Engineer: The target is a bacterial DUF1858 domain-containing protein: MITKDMTVGQVLRSYPQTVQTFLELGMHCLGCPSSTMESIEGAALTHGKKPDELVEKLNKVIAAN

The starting antibody Fv, numbered sequentially along each chain, is: VH: EVQLVESGGGLVQPGGSLRLSCAASGFTFSSFFMNWVRQAPGKGLEWVGEILTKQNSYTTHYAESVKGRFTISRDDSKNSLYLQMNSLKTEDTAVYYCARDNVLGPDAEPEEKQSGPWGQGTTVTVSS VL: DIVMTQTPLSLSVTPGQPASISCKSSQSLPSWVLDMFLNWVLQKPGQSPQRLIYEASNRASGVPDRFSGSGSGTDFTLKISRVEAEDVGVYYCMQEFGHVTFGQGTKLEIK

Folding the sequences together gives this model.
């Protein structure tokens, strides 16, 4: 289960099916260290999304597979 | 600085069991996913599996070749990673390495991405 | 699982000459994804593996600047600008997107 404390890199590392959700969030920066180290909470806020909604979406994606 | 030390390897007969340990120091162990990687004699590197953090309920994932026979666990209070190997086969003969995940957790320092997080390995020989 | 295919599997190089090792992934992922998780690892004779390159192009601490990583998406390259005797060993590309997988290894020898 994904939590808002996890980094974007950790989530992608463990759950590759989540990549589309991050693309929809607007993450396009190749190899950017800040995007790999950014928490799920931080990524949501940076892209104008509610953290709880992003976490819920991510967990739905990993549960469907 | 960062150290991973594997132990518990040895000679065991097919069908037997063995428990490997990995002692970690020099980093915030509880914040990292941890991996086991092995190398059969004269062969390349092969991932065995991973264990996630407490925040992820210590979820484990395994390579198909070991699924159902190997169990990864960790004790964050002892900075230790474990590999329980059951129903051992001759093809499990290898040097086993513990390895820190190269992807940083929220509590890790950025410079930790650059460290060499591999231990020195412990040898498991499965032979009649 | 993502299969990583290295070429060549063996390489003999005259000291002082350049070397190049290619690594290709089996999956067509968005180009930035594998870049984030692509590493190069060297195993010198009788030693445990050590990381050379992380995130496709960043040198790990203590790695000489004659080593460089490049590429994106599905095609990655490790280059050694001037091979030295201490560079002998087996080089692996290693990807960490999902399950960790390794290339077959490239054995570098001095000619």

Analyst: Every complex here is modelled, and every binding outcome is a prediction rather than a measurement.

Engineer: What does P110Q in the heavy chain (HC) do alongside V100Q in the light chain (LC)?

Analyst: Predicted binding is essentially unchanged, so the parent sequence stays. Either side chain at HC 110 rests against target M37, and either at LC 100 only grazes target R13.

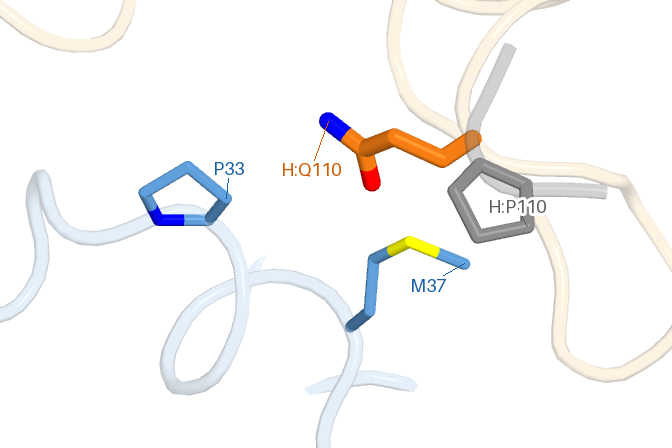
HC P110Q near target P33 and M37, with the old side chain gray, the new one orange and target residues blue. Each close-up shows one of several predicted models, with close polar atoms joined by dashes; only those that persist from model to model count as bonds in the text.

Engineer: How about HC L52R, N56L and V103T with LC G98L?

Analyst: This variant is predicted to boost binding and becomes the parent sequence. HC R52 hydrogen-bonds to the backbone of target R13 despite their like charges, and HC 56 moves from target M6 to S14 and Y15. Such gains may outweigh the lost packing at HC 103 and the lost backbone bonds from LC 98 to target R13.

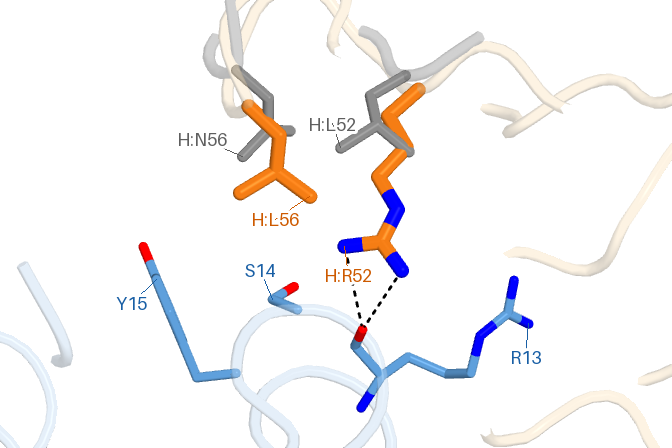
HC N56L and L52R near target R13, S14 and Y15, with the old binder overlaid on the new pose.

Engineer: And HC E50S with L104R?

Analyst: The pair is predicted to diminish binding. HC 50 loses its salt bridge to target R13, while HC 104 keeps its backbone bond to target T7 but stops packing against G9 and Q10. Either loss could matter.

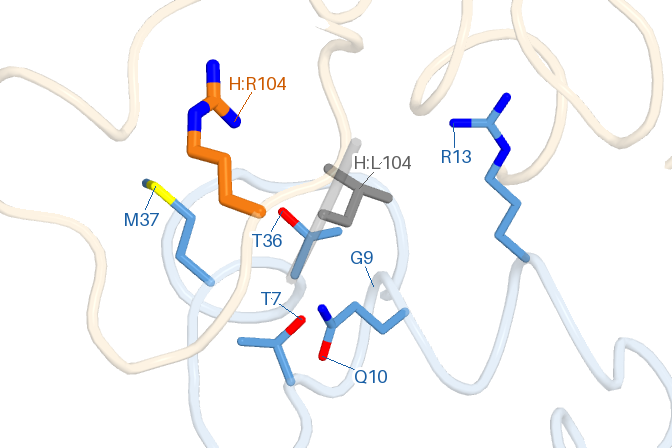
HC L104R near target T7, G9 and Q10.

Engineer: What about HC L104G with LC F97L and L98G?

Analyst: These swaps are predicted to boost binding, and all carry forward. LC G98 recovers both backbone bonds to target R13, and LC L97 keeps target P16 while releasing L12 and V19. HC G104 holds target T7 without a side chain, perhaps leaving room for HC S31 and F33, which now reach target Q10.

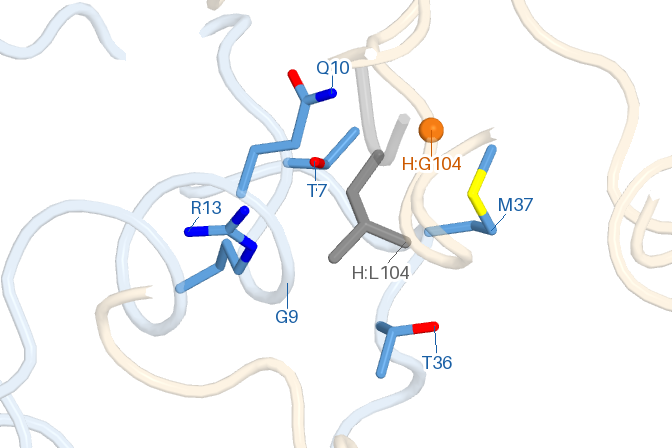
HC L104G near target T7, G9 and Q10.

Engineer: How does HC R52Y with LC W32S fare?

Analyst: It is predicted to diminish binding sharply. LC W32 covers hydrophobic target L12 and L23, whereas serine makes no lasting contact. That is a plausible cause, although the HC swap, which preserves contact with target S14, may contribute.

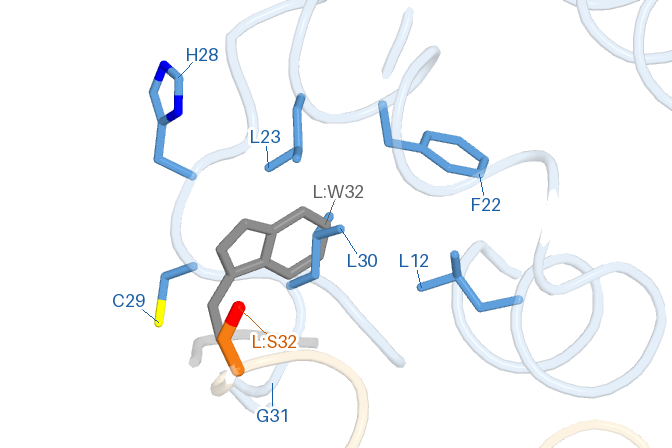
LC W32S near target L12, L23 and L30.

Engineer: And HC T53S with L56R?

Analyst: They are predicted to diminish binding greatly. In the parent sequence, HC T53 brushes target Q10 and HC L56 lies against target M6 and Y15. A charge may suit that greasy patch poorly, but the variant cannot be placed reliably, so its contacts are unknown.

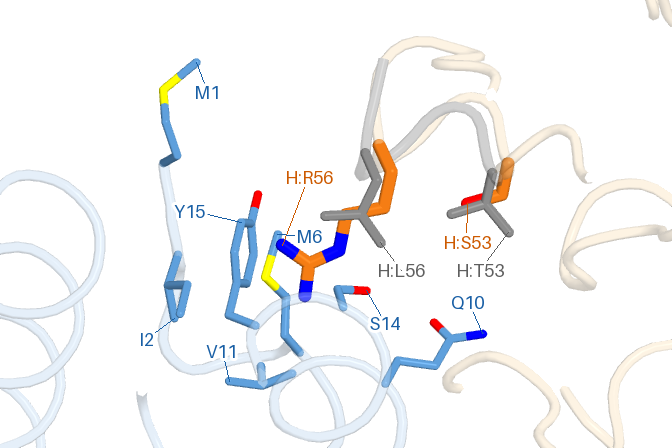
HC L56R and T53S, overlaid on the parent's pose, near target M6, Q10 and Y15.

Engineer: What if HC E50S comes with P106M?

Analyst: That is predicted to diminish binding. HC M106 adds packing against target D5, T7 and S39, but HC 50 again loses its salt bridge. Both variants with this serine fall behind, suggesting that target R13 prefers an acid there.

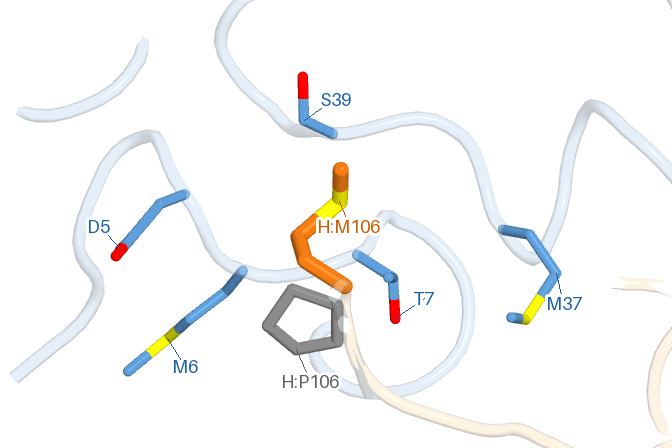
HC P106M near target D5, T7 and S39.

Engineer: What comes of HC G104Y with A108L?

Analyst: The variant is predicted to diminish binding steeply. The tyrosine adds contacts with target G9, Q10 and T36, and the leucine with M37. Yet HC S31 and F33 lose target Q10, and HC Q55 loses its bond to target D5, so the bulk may displace useful neighbors.

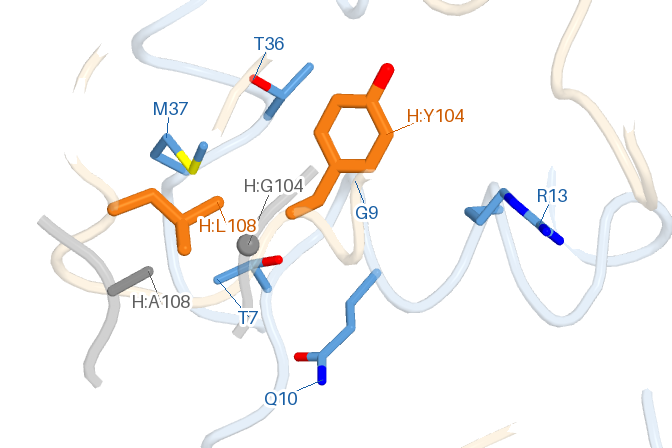
HC G104Y and A108L near target G9, Q10, T36 and M37.

Engineer: And HC L56F with T103V?

Analyst: Together they are predicted to boost binding, giving a new parent sequence. HC F56 retains target M6 and Y15 and adds Q10 and S14. HC V103 keeps the backbone bond to target Q10 and also packs against it. Broader nonpolar contact probably helps, though neither swap is isolated.

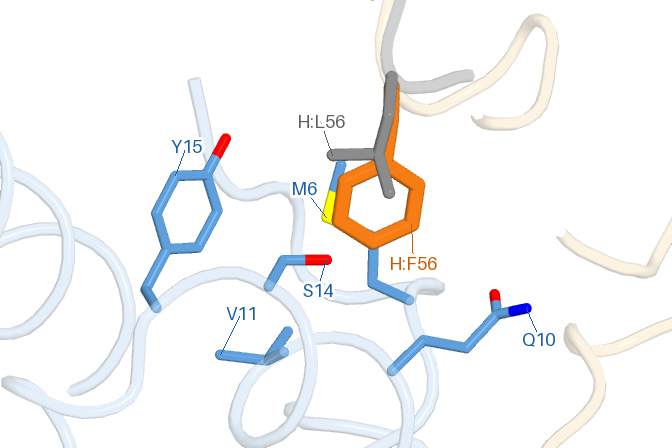
HC L56F near target M6, Q10, S14 and Y15.

Engineer: How about HC R52L and Q55E with LC L97F?

Analyst: This set is predicted to diminish binding. HC 52 nearly lets go of target S14, and HC 55 loses its hydrogen bond to target D5, whose charge may repel glutamate. LC F97 reaches target L12 and V19 as well as P16, apparently without compensating.

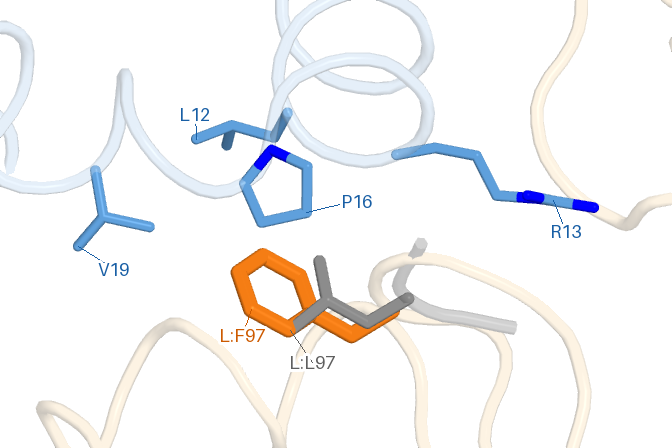
LC L97F near target L12, P16 and V19.

Engineer: What do HC Q55Y and P106N do?

Analyst: They are predicted to diminish binding. HC 55 trades its hydrogen bond to target D5 for packing, and HC V103 loses its bond to target Q10. A new bond from HC N106 to the target D5 backbone seems insufficient repayment.

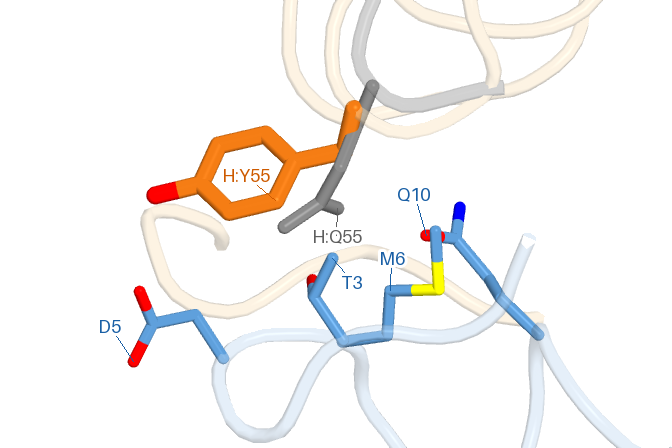
HC Q55Y near target D5 and M6.

Engineer: And HC F32R and D101N with LC V33I and N58R?

Analyst: The combination is predicted to diminish binding substantially. Neutral HC N101 cannot keep the salt bridge to target R13, a likely cost, and HC K113 loses target T36 and M37. Both new arginines only skim the target, while LC 33 stays on target V19.

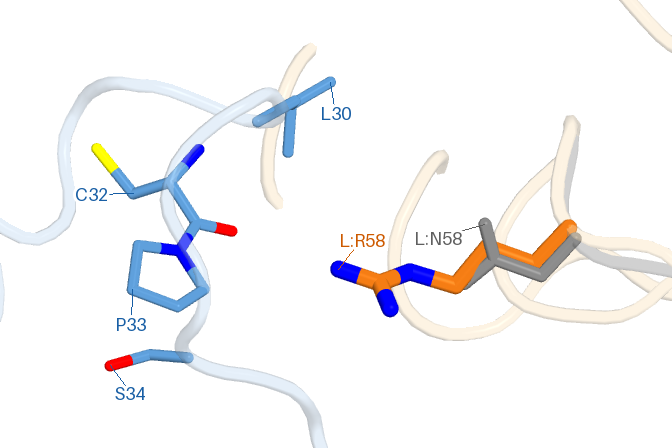
LC N58R near target C32 and P33, with the old binder overlaid on the new pose.

Engineer: What about HC F56E with LC L97F and G98F?

Analyst: These are predicted to diminish binding severely, and the pose shifts. HC E56 gives up most of the ring's packing, and LC F98 loses both bonds to target R13. Those losses probably outweigh LC F97 reaching target V19.

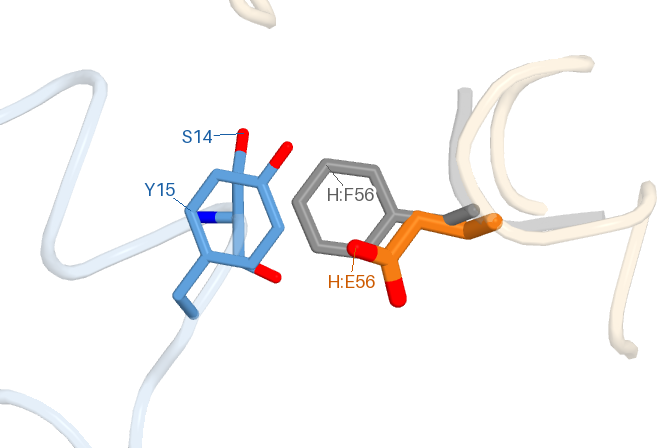
HC F56E near target S14 and Y15, with the old binder overlaid on the new pose.

Engineer: How do HC G104P and G105S fare with LC L29G and E96D?

Analyst: They are predicted to diminish binding markedly. HC 105 loses its backbone bond to target Q10, but HC P104 keeps target T7 and adds M37, LC D96 gains a bond to target R13, and LC 29 remains out of contact. The contacts hardly explain so large a drop, though the HC loop may need glycine's flexibility.

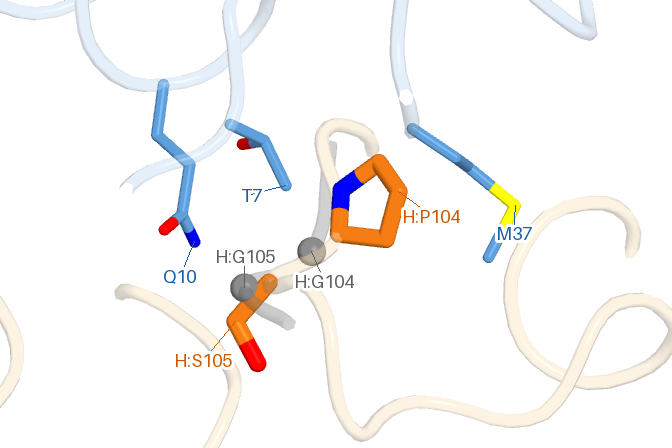
HC G104P and G105S near target T7, Q10 and M37.

Engineer: And HC G105S with LC M36E?

Analyst: This pairing is predicted to diminish binding. HC 105 again loses its bond to target Q10. LC 36 keeps target T36 but leaves L12 and L30, leucines that presumably suit methionine better than a charged group.

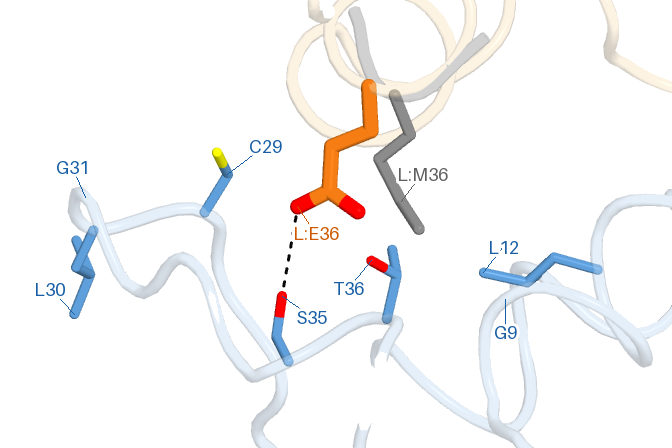
LC M36E near target L12, L30 and T36.

Engineer: What about HC R52L, F56N and K113Y with LC G98S?

Analyst: That variant is predicted to diminish binding heavily. HC N56 replaces broad packing with hydrogen bonds to target Q10 and S14, and HC L52 scarcely reaches S14. HC 113 loses its bond to target T36, and LC 98 both bonds to target R13. The cost may well be shared.

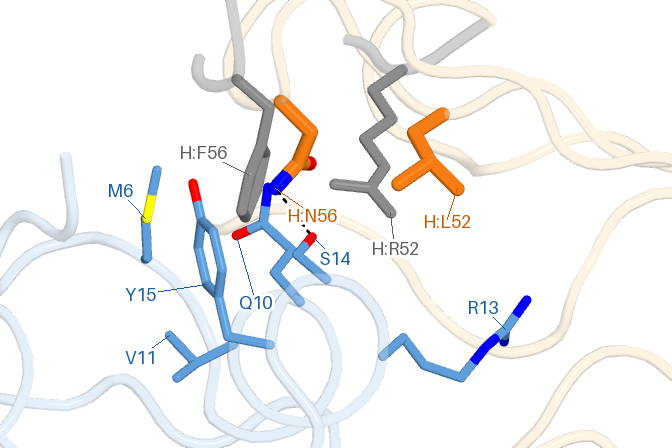
HC F56N and R52L near target M6, Q10, S14 and Y15.

Engineer: Which design ranks highest overall?

Analyst: The parent sequence established by HC L56F and T103V, which is predicted to bind far better than the start. Its net swaps are HC L52R, N56F and L104G and LC F97L: VH: EVQLVESGGGLVQPGGSLRLSCAASGFTFSSFFMNWVRQAPGKGLEWVGEIRTKQFSYTTHYAESVKGRFTISRDDSKNSLYLQMNSLKTEDTAVYYCARDNVGGPDAEPEEKQSGPWGQGTTVTVSS VL: DIVMTQTPLSLSVTPGQPASISCKSSQSLPSWVLDMFLNWVLQKPGQSPQRLIYEASNRASGVPDRFSGSGSGTDFTLKISRVEAEDVGVYYCMQELGHVTFGQGTKLEIK

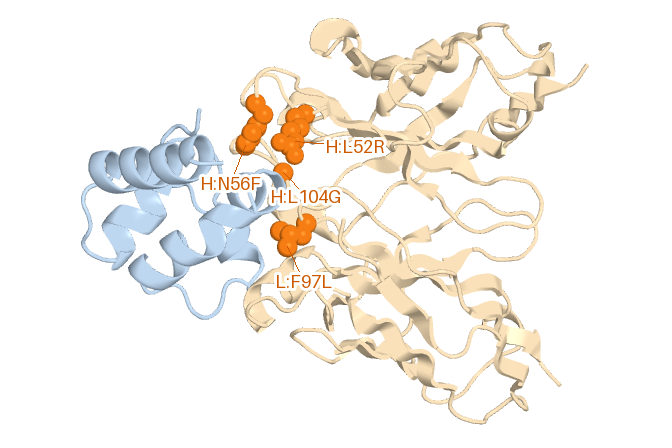
The final complex, with the target pale blue, the binder pale orange and side chains that differ from the start as orange spheres.

Engineer: What does this target want from a binder?

Analyst: Because the swaps come in groups, individual preferences are inferences. The predictions favor acids at HC 50 and 101 to pair with target R13, and glycine at LC 98 to hold it through backbone bonds. They favor phenylalanine at HC 56 over target M6 and Y15, and valine at HC 103 followed by two glycines along target T7, G9 and Q10. HC R52, Q55 and K113 add contacts with target S14, D5 and T36, respectively. Hydrophobic LC W32, M36 and L97 cover target L12, P16, L23 and L30.

They disfavor neutralizing either acid, placing charges at HC 56 or LC 36, shrinking LC W32, and replacing those glycines, even when a larger side chain makes extra contacts of its own.